A helical protein surface that mixes leucine, valine and isoleucine with charged and polar residues poses a chemical problem. A binder must cover the greasy patches without stripping water from polar groups that then find no partner. Here that surface belonged to an MIT domain-containing protein from Pleurotus, and the binder was a nanobody. Both the complexes and the binding outcomes were computed, not measured.

Target sequence: MHGAEKGTLQQALSMAQEAVKLDTAKDSHGAVRAYIQSIKTLDTVIQRLTSSSQPDELQRVTSIRDTYIERVKLLSQRYSIPNEFNPQSQS

Starting nanobody: QVQLVESGGGLVQPGGSLRLSCAASRSLSIFLATGWYRQAPGKERESVASHYGGDITNYADSVKGRFTISRDNAKNTVYLQMNSLKPEDTAVYYCTTLERRSFSESWGQGTQVTVSS

Predicted structure:
Amino acid sequence: MHGAEKGTLQQALSMAQEAVKLDTAKDSHGAVRAYIQSIKTLDTVIQRLTSSSQPDELQRVTSIRDTYIERVKLLSQRYSIPNEFNPQSQS
Amino acid sequence: QVQLVESGGGLVQPGGSLRLSCAASRSLSIFLATGWYRQAPGKERESVASHYGGDITNYADSVKGRFTISRDNAKNTVYLQMNSLKPEDTAVYYCTTLERRSFSESWGQGTQVTVSS
């Protein structure tokens, strides 16, 4: 089910839905992990959209990914969660 | 601070429709998530409908196919269209938002929906 560009986007958005649920429930470690999974999956979608010259969809997906990256940085800094977006967290 | 003002509640017969509005004091673009919760007397608050980044929507099973969340970015307003209303939909409905830079949701004051024959 996950070889298609649309299927991969759907996976990334499902991971983001779980991340937002964890974020709202104050499970910041779980939220960060789920956001990062979504971000990595969105990176795959962005590479494919770039290759197929779909600028409107590329902009939309890039905006979504950047939103999640900023949220990861915020949560990671606030709760001292080390990851690729916060490699030198202070605890 | 974000202010959220709900409106559109009221008394309606079973099978009827209502449209709830939630006017935000800021652009909807600053929110990571917007949504609607409800609380019936003597019950815990429950999520009804949510809108996340990427145009993801999620609905409680009890309202799927009957309720639709939507938004008008030009008016900074989130809507809940409620069709085929049932007495068990009777509750106070709250608009909620999570700002991208906030660690807590913002909540409106609530609007009463009463479905009664």

Numbering runs sequentially along each chain, not by an antibody scheme. Each trial made its swaps in the reference, meaning the best design so far, which at first was the starting nanobody.

## Trial 1: G54I and S102D

Both original residues made backbone hydrogen bonds, Gly54 in the binder's CDR2 loop to the target's Arg60, and Ser102 in CDR3 to its Arg71. Against the reference, the pair was predicted to leave a much poorer binder. No reliable pose emerged. Isoleucine may have restricted a turn that needed glycine's flexibility, but either swap could have been responsible.

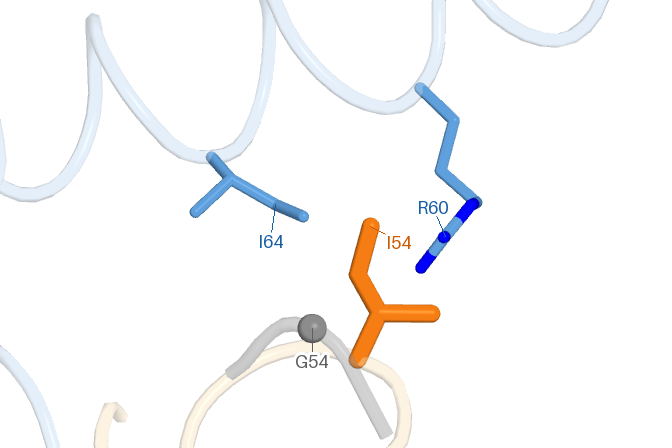
G54I overlaid on the reference pose near Arg60 and Ile64, with the old side chain gray, the new one orange and target residues blue. The close-ups each come from a single predicted structure, whose polar contacts are dashed; the discussion ignores those that don't recur across predictions.

## Trial 2: I56L and R101Y

The binder's Ile56 in CDR2 rested on the target's Leu13, while Arg101 in CDR3 only grazed its Arg71 and Leu74. Basically, these swaps pushed predicted binding far downward. The variant could not be placed with confidence, so the altered branching at 56 and the lost charge at 101 both remained suspects.

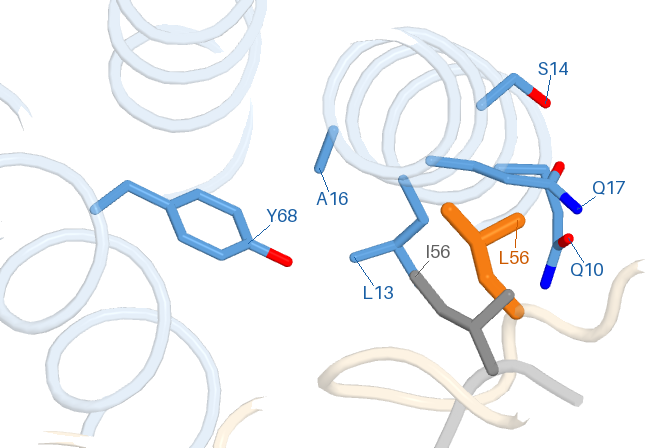
I56L beside the target's Leu13, Ala16 and Gln17.

## Trial 3: Y52F

In CDR2, Tyr52 lay against the target's Gln17 and Val20. With Y52F, predicted binding deteriorated sharply versus the reference, and the pose became uncertain. Only a hydroxyl had been removed, suggesting that a purely hydrocarbon ring suited this partly polar spot badly.

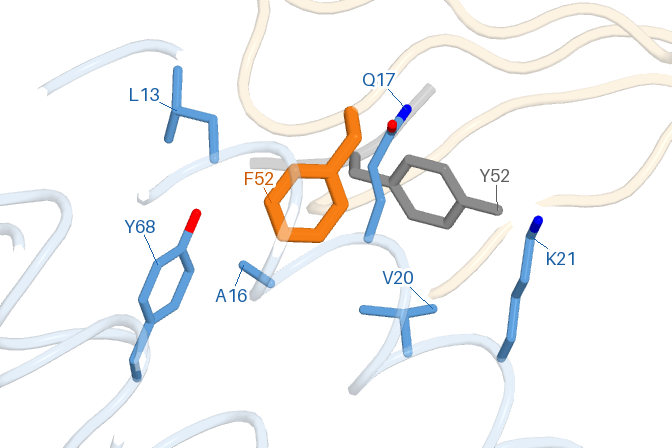
Y52F beside the target's Gln17, Val20 and Lys21.

## Trial 4: S102R

This swap changed only Ser102, whose hydrogen bond to the target's Arg71 involved the backbone. Variant S102R was predicted to be strongly affinity-lowering and had no dependable pose. Aspartate had also fared badly here, though in a pair, so size or loop shape may have mattered more than the sign of the charge.

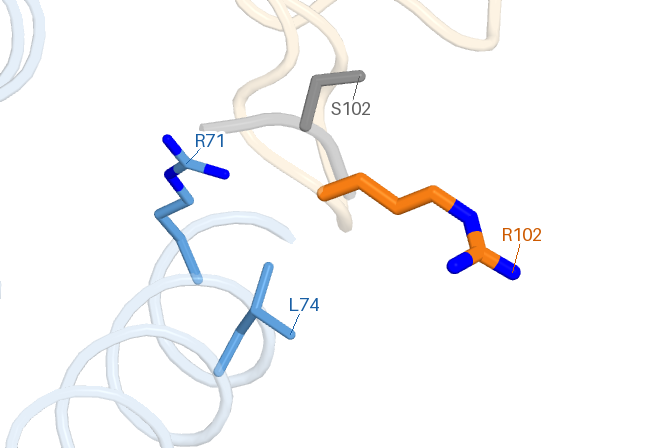
S102R overlaid on the reference pose near the target's Arg71 and Leu74.

## Trial 5: R100Y

Arg100 in CDR3 leaned on the target's Thr67 and made a backbone hydrogen bond to its Arg71. Against the reference, R100Y was expected to leave a far weaker binder. The model settled on no clear arrangement. A rigid, neutral ring was perhaps a poor substitute for a flexible, positive chain.

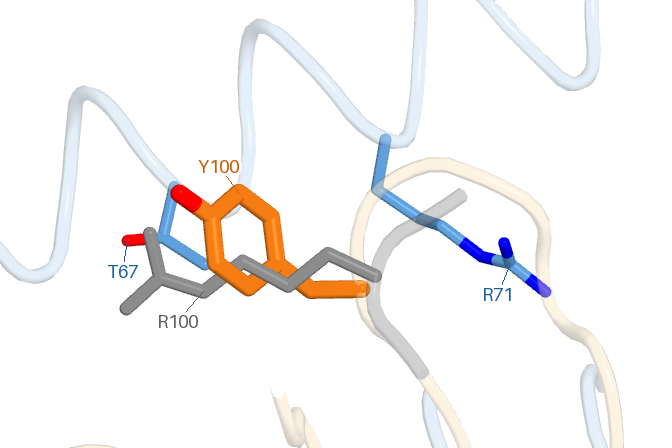
R100Y overlaid on the reference pose near the target's Thr67 and Arg71.

## Trial 6: L98I and R100T

Leu98 in CDR3 brushed the target's Asp23, Thr24 and Arg71, and Arg100 lay on its Thr67. Together, the swaps drove computed binding steeply down, leaving no trustworthy pose. Both introduced branching next to the backbone, which can constrain a loop, and threonine also gave up length and charge. Their effects could not be separated.

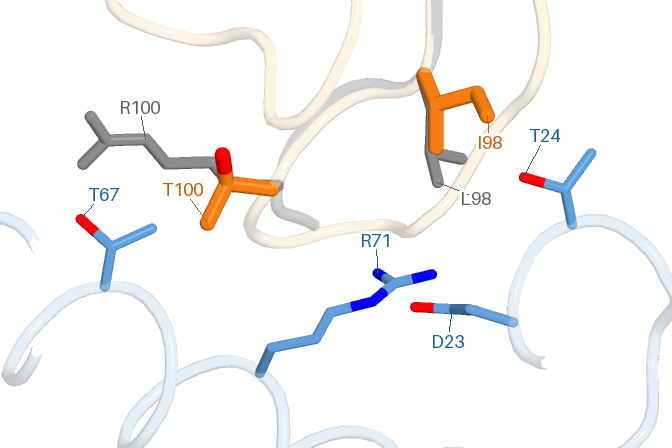
R100T and L98I overlaid on the reference pose near the target's Asp23, Thr24, Thr67 and Arg71.

## Trial 7: E99Q and R101F

In CDR3, Glu99 made glancing contact with the target's Arg71, and Arg101 with its Arg71 and Leu74. With these swaps, modelled binding fell far below the reference, and placement was unreliable. Two charges had disappeared, and charges can act even without close contact, though neither loss was tested alone.

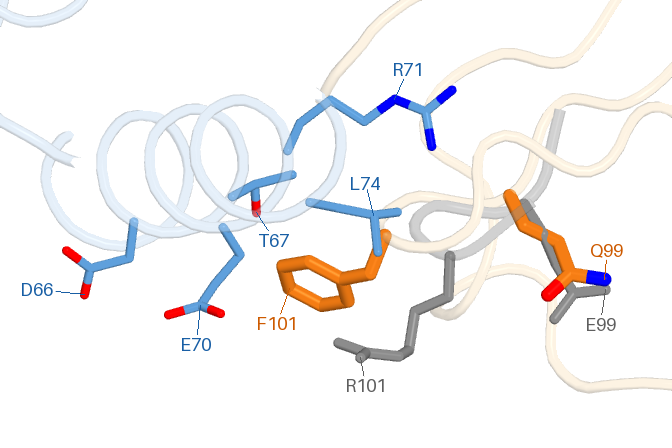
R101F and E99Q overlaid on the reference pose near the target's Glu70, Arg71 and Leu74.

## Trial 8: I56Y

The binder's Ile56, which sat on the target's Leu13, became aromatic. Variant I56Y was classed as severely affinity-lowering in the prediction. No convincing complex formed, possibly because tyrosine was too large for a place that suited a compact aliphatic group.

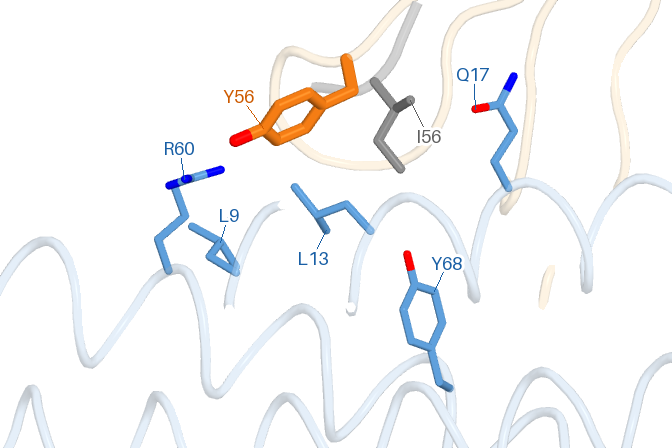
I56Y overlaid on the reference pose near the target's Leu13, Gln17 and Tyr68.

## Trial 9: G53A

Gly53 in CDR2 scarcely reached the target's Tyr68. Against the reference, G53A was predicted to make a better binder, and it was carried forward. Ala53 formed a backbone hydrogen bond to Tyr68, although the binder's Glu105 stopped packing against the target's Thr24. Alanine permits fewer backbone shapes than glycine, so it may have steadied the loop for that bond.

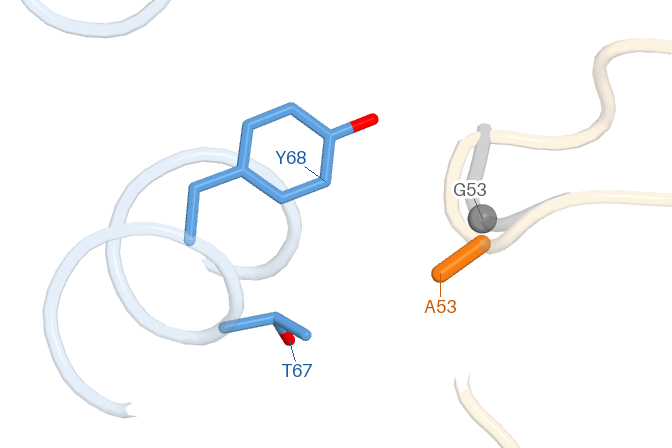
G53A beside the target's Thr67 and Tyr68.

## Trial 10: I56N

In the new reference, the binder's Ile56 covered the target's Leu13, Ala16 and Gln17. Basically, I56N sent predicted binding a long way down, with no secure pose. Asparagine is similar in size but polar, and it probably paid to shed water against a largely nonpolar patch.

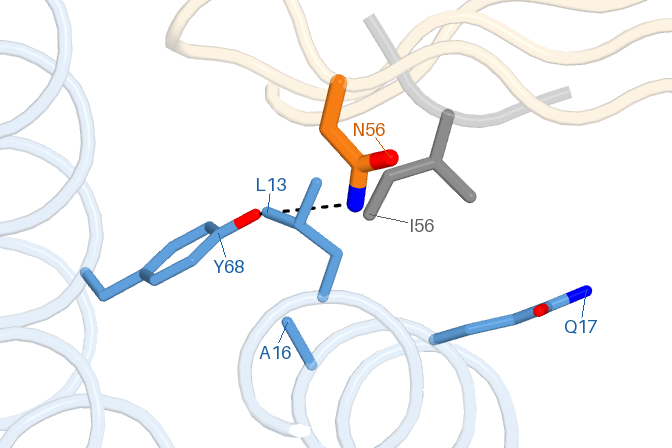
I56N beside the target's Leu13, Ala16 and Gln17.

## Trial 11: N58D and S102Y

Asn58 in CDR2 touched and hydrogen-bonded to the target's Gln17, while Ser102 kept its backbone bond to the target's Arg71. With this pair, computed binding worsened greatly versus the reference. The pose was unresolved. Aspartate lacks asparagine's side-chain donor and tyrosine added bulk at 102, so either could have done the damage.

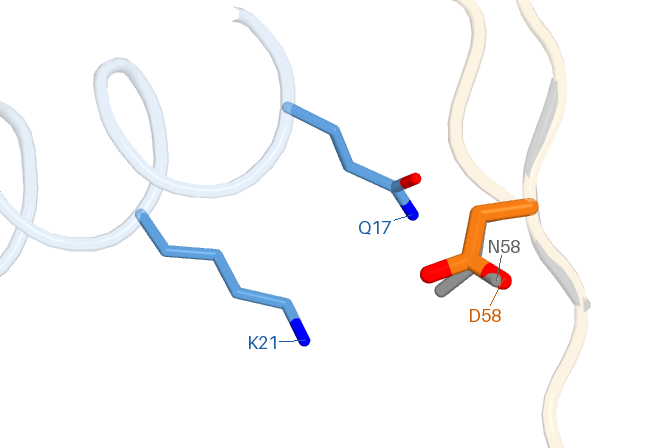
N58D overlaid on the reference pose near the target's Gln17 and Lys21.

## Trial 12: R100K

The binder's Arg100 now both packed against and hydrogen-bonded to the target's Thr67, besides its backbone bond to Arg71. Variant R100K was predicted to be affinity-enhancing and became the reference. Lys100 kept the packing and the backbone bond but lost the bond to Thr67, so the contacts did not explain the gain. Unlike tyrosine and threonine, lysine preserved a long, flexible, positive side chain, which may be what this position needed.

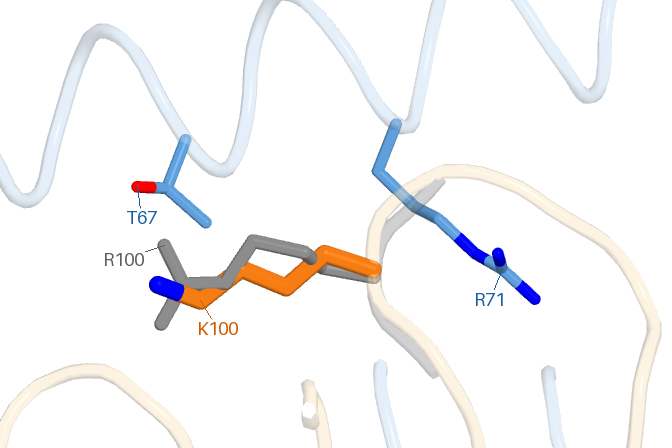
R100K beside the target's Thr67 and Arg71.

## Trial 13: E105T

Glu105 in CDR3 formed a salt bridge with the target's Lys26. Against the reference, E105T was expected to leave a poorer binder. Thr105 packed against the target's Thr24 instead. The binder's Leu32 and Leu98 gained contacts with the target's Tyr68 and Asp23 respectively, while Ile56 lost its contact with Gln17. The extra packing apparently did not repay the missing charge pair.

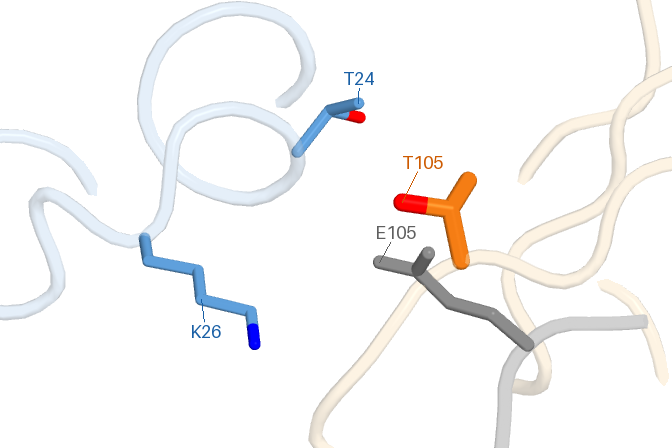
E105T beside the target's Thr24 and Lys26.

## Trial 14: A53L and I56V

The binder's Ala53 made its backbone bond to the target's Tyr68, and Ile56 spanned the target's Leu13, Ala16 and Gln17. Basically, the pair left predicted binding where it was, and the reference stayed. The pose shifted, with Leu53 lying against the target's Ile64, Thr67 and Tyr68 and Val56 reaching only Leu13. The binder's Leu32 moved from the target's Arg71 to Tyr68 and Phe103 gained Asp23, while Asn58 lost packing on Gln17 and Glu99 a backbone bond to Arg71. Gains and losses seemed to cancel.

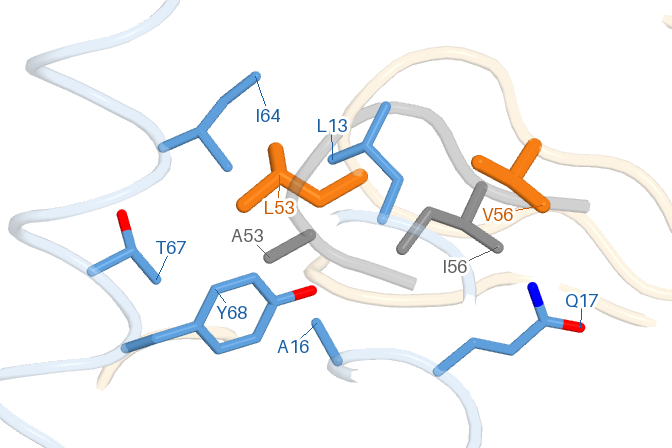
A53L and I56V beside the target's Leu13, Ile64, Thr67 and Tyr68.

## Trial 15: G54I and R101E

The binder's Gly54 lightly touched the target's Leu13, Ile64 and Tyr68, and Arg101 skimmed its Glu70, Arg71 and Leu74. With these swaps, predicted binding deteriorated steeply, and no firm pose remained. Glutamate could have been repelled by Glu70, but G54I had appeared in a failed pair before, so the cause stayed open.

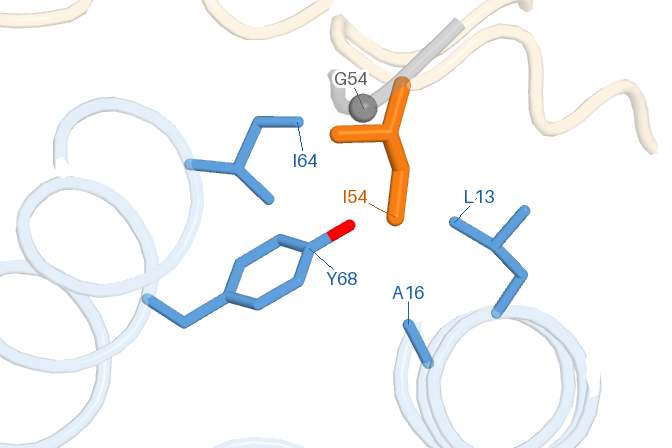
G54I beside the target's Leu13, Ile64 and Tyr68.

## Trial 16: Y52W and S104D

The binder's Tyr52 lay on the target's Gln17 and Val20, whereas Ser104 in CDR3 had no lasting target contact. This variant was predicted to be affinity-enhancing, and both swaps were kept. Trp52 packed against the target's Val20 and Asp23, while Asp104 still had no steady partner.

Nearby, the binder's Ala53 gained packing on the target's Thr67 and Ile56 on Val20, and Thr57 made a backbone bond to Gln17. The binder's Asn58 let go of Gln17, and Leu32 of Val20. Tryptophan offers a broad ring and, unlike phenylalanine, a hydrogen-bond donor, which may have suited this mixed surface. Neither swap was tried alone, however.

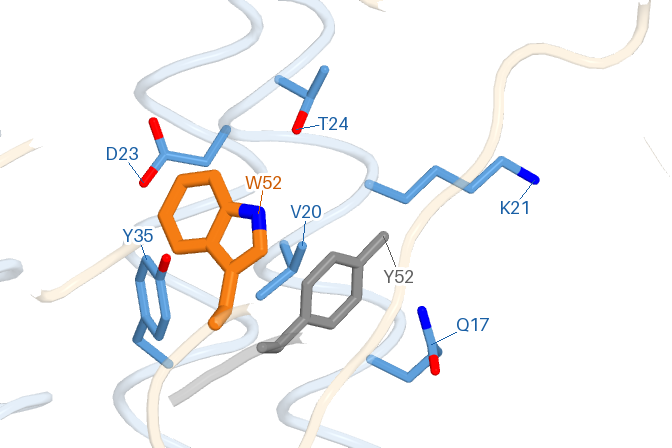
Y52W beside the target's Gln17, Val20 and Asp23.

## Trial 17: A53L

The binder's Ala53 now touched the target's Thr67 and kept its backbone bond to Tyr68. Against the reference, A53L was predicted to leave a much weaker binder. Leu53 retained both contacts and added packing on Tyr68, but the binder's Asn58 lost the target's Val20 and Phe103 lost Arg71. Leucine had been tolerated alongside Tyr52 and Val56, so its bulk may have been harder to accommodate with the larger Trp52 and Ile56.

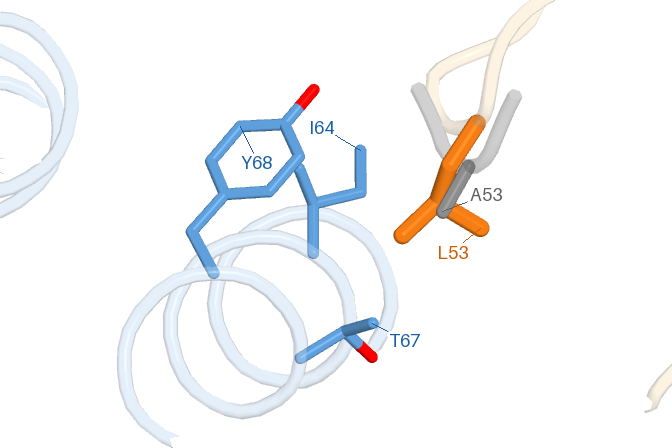
A53L beside the target's Ile64, Thr67 and Tyr68.

## Trial 18: K100Y

The binder's Lys100 rested on the target's Thr67. Basically, K100Y pushed modelled binding far downward. Tyr100 touched both Thr67 and the target's Glu70, while the binder's Phe103 lost contact with Arg71. As with R100Y, losing charge and flexibility probably outweighed any added surface.

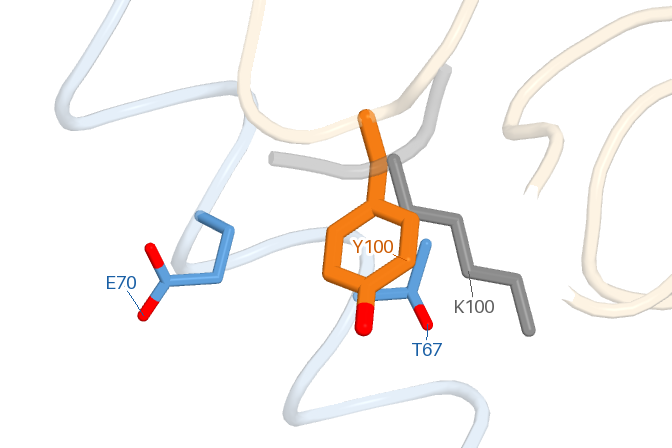
K100Y beside the target's Thr67 and Glu70.

## The final design

The best design came from trial 16 and carried Y52W, G53A, R100K and S104D. It was predicted to bind far better than the start, with a confidently modelled interface.

Final nanobody: QVQLVESGGGLVQPGGSLRLSCAASRSLSIFLATGWYRQAPGKERESVASHWAGDITNYADSVKGRFTISRDNAKNTVYLQMNSLKPEDTAVYYCTTLEKRSFDESWGQGTQVTVSS

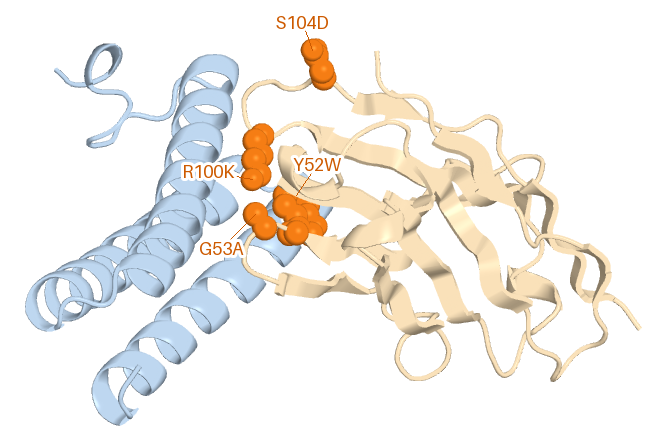
The final complex, with the target pale blue, the binder pale orange and side chains that differ from the start as orange spheres.

## What this target wants

In CDR2, the predictions favored a ring with a polar group at 52, best seen as tryptophan over the target's Val20 and Asp23. They favored small alanine at 53, with its backbone bonded to the target's Tyr68, and isoleucine at 56 across Leu13, Ala16, Gln17 and Val20. The binder's Thr57 and Asn58 supplied hydrogen bonds to the target's Gln17 and Thr24 respectively.

In CDR3, they favored lysine at 100 against the target's Thr67, serine at 102 and glutamate over threonine at 105. The binder's Arg101 ended in a salt bridge with the target's Glu70, though it was never swapped alone. Two untested residues also carried the interface, with Phe103 covering the target's Arg71, Leu74, Leu75 and Arg78, and Leu32 in CDR1 resting on Arg71.

The predictions argued against phenylalanine at 52, leucine at 53 in the final setting, tyrosine or asparagine at 56, tyrosine at 100 and arginine at 102. On paired evidence only, they also discouraged isoleucine at 54. Added contact at the swapped residue was a poor guide unless the rest of the interface held.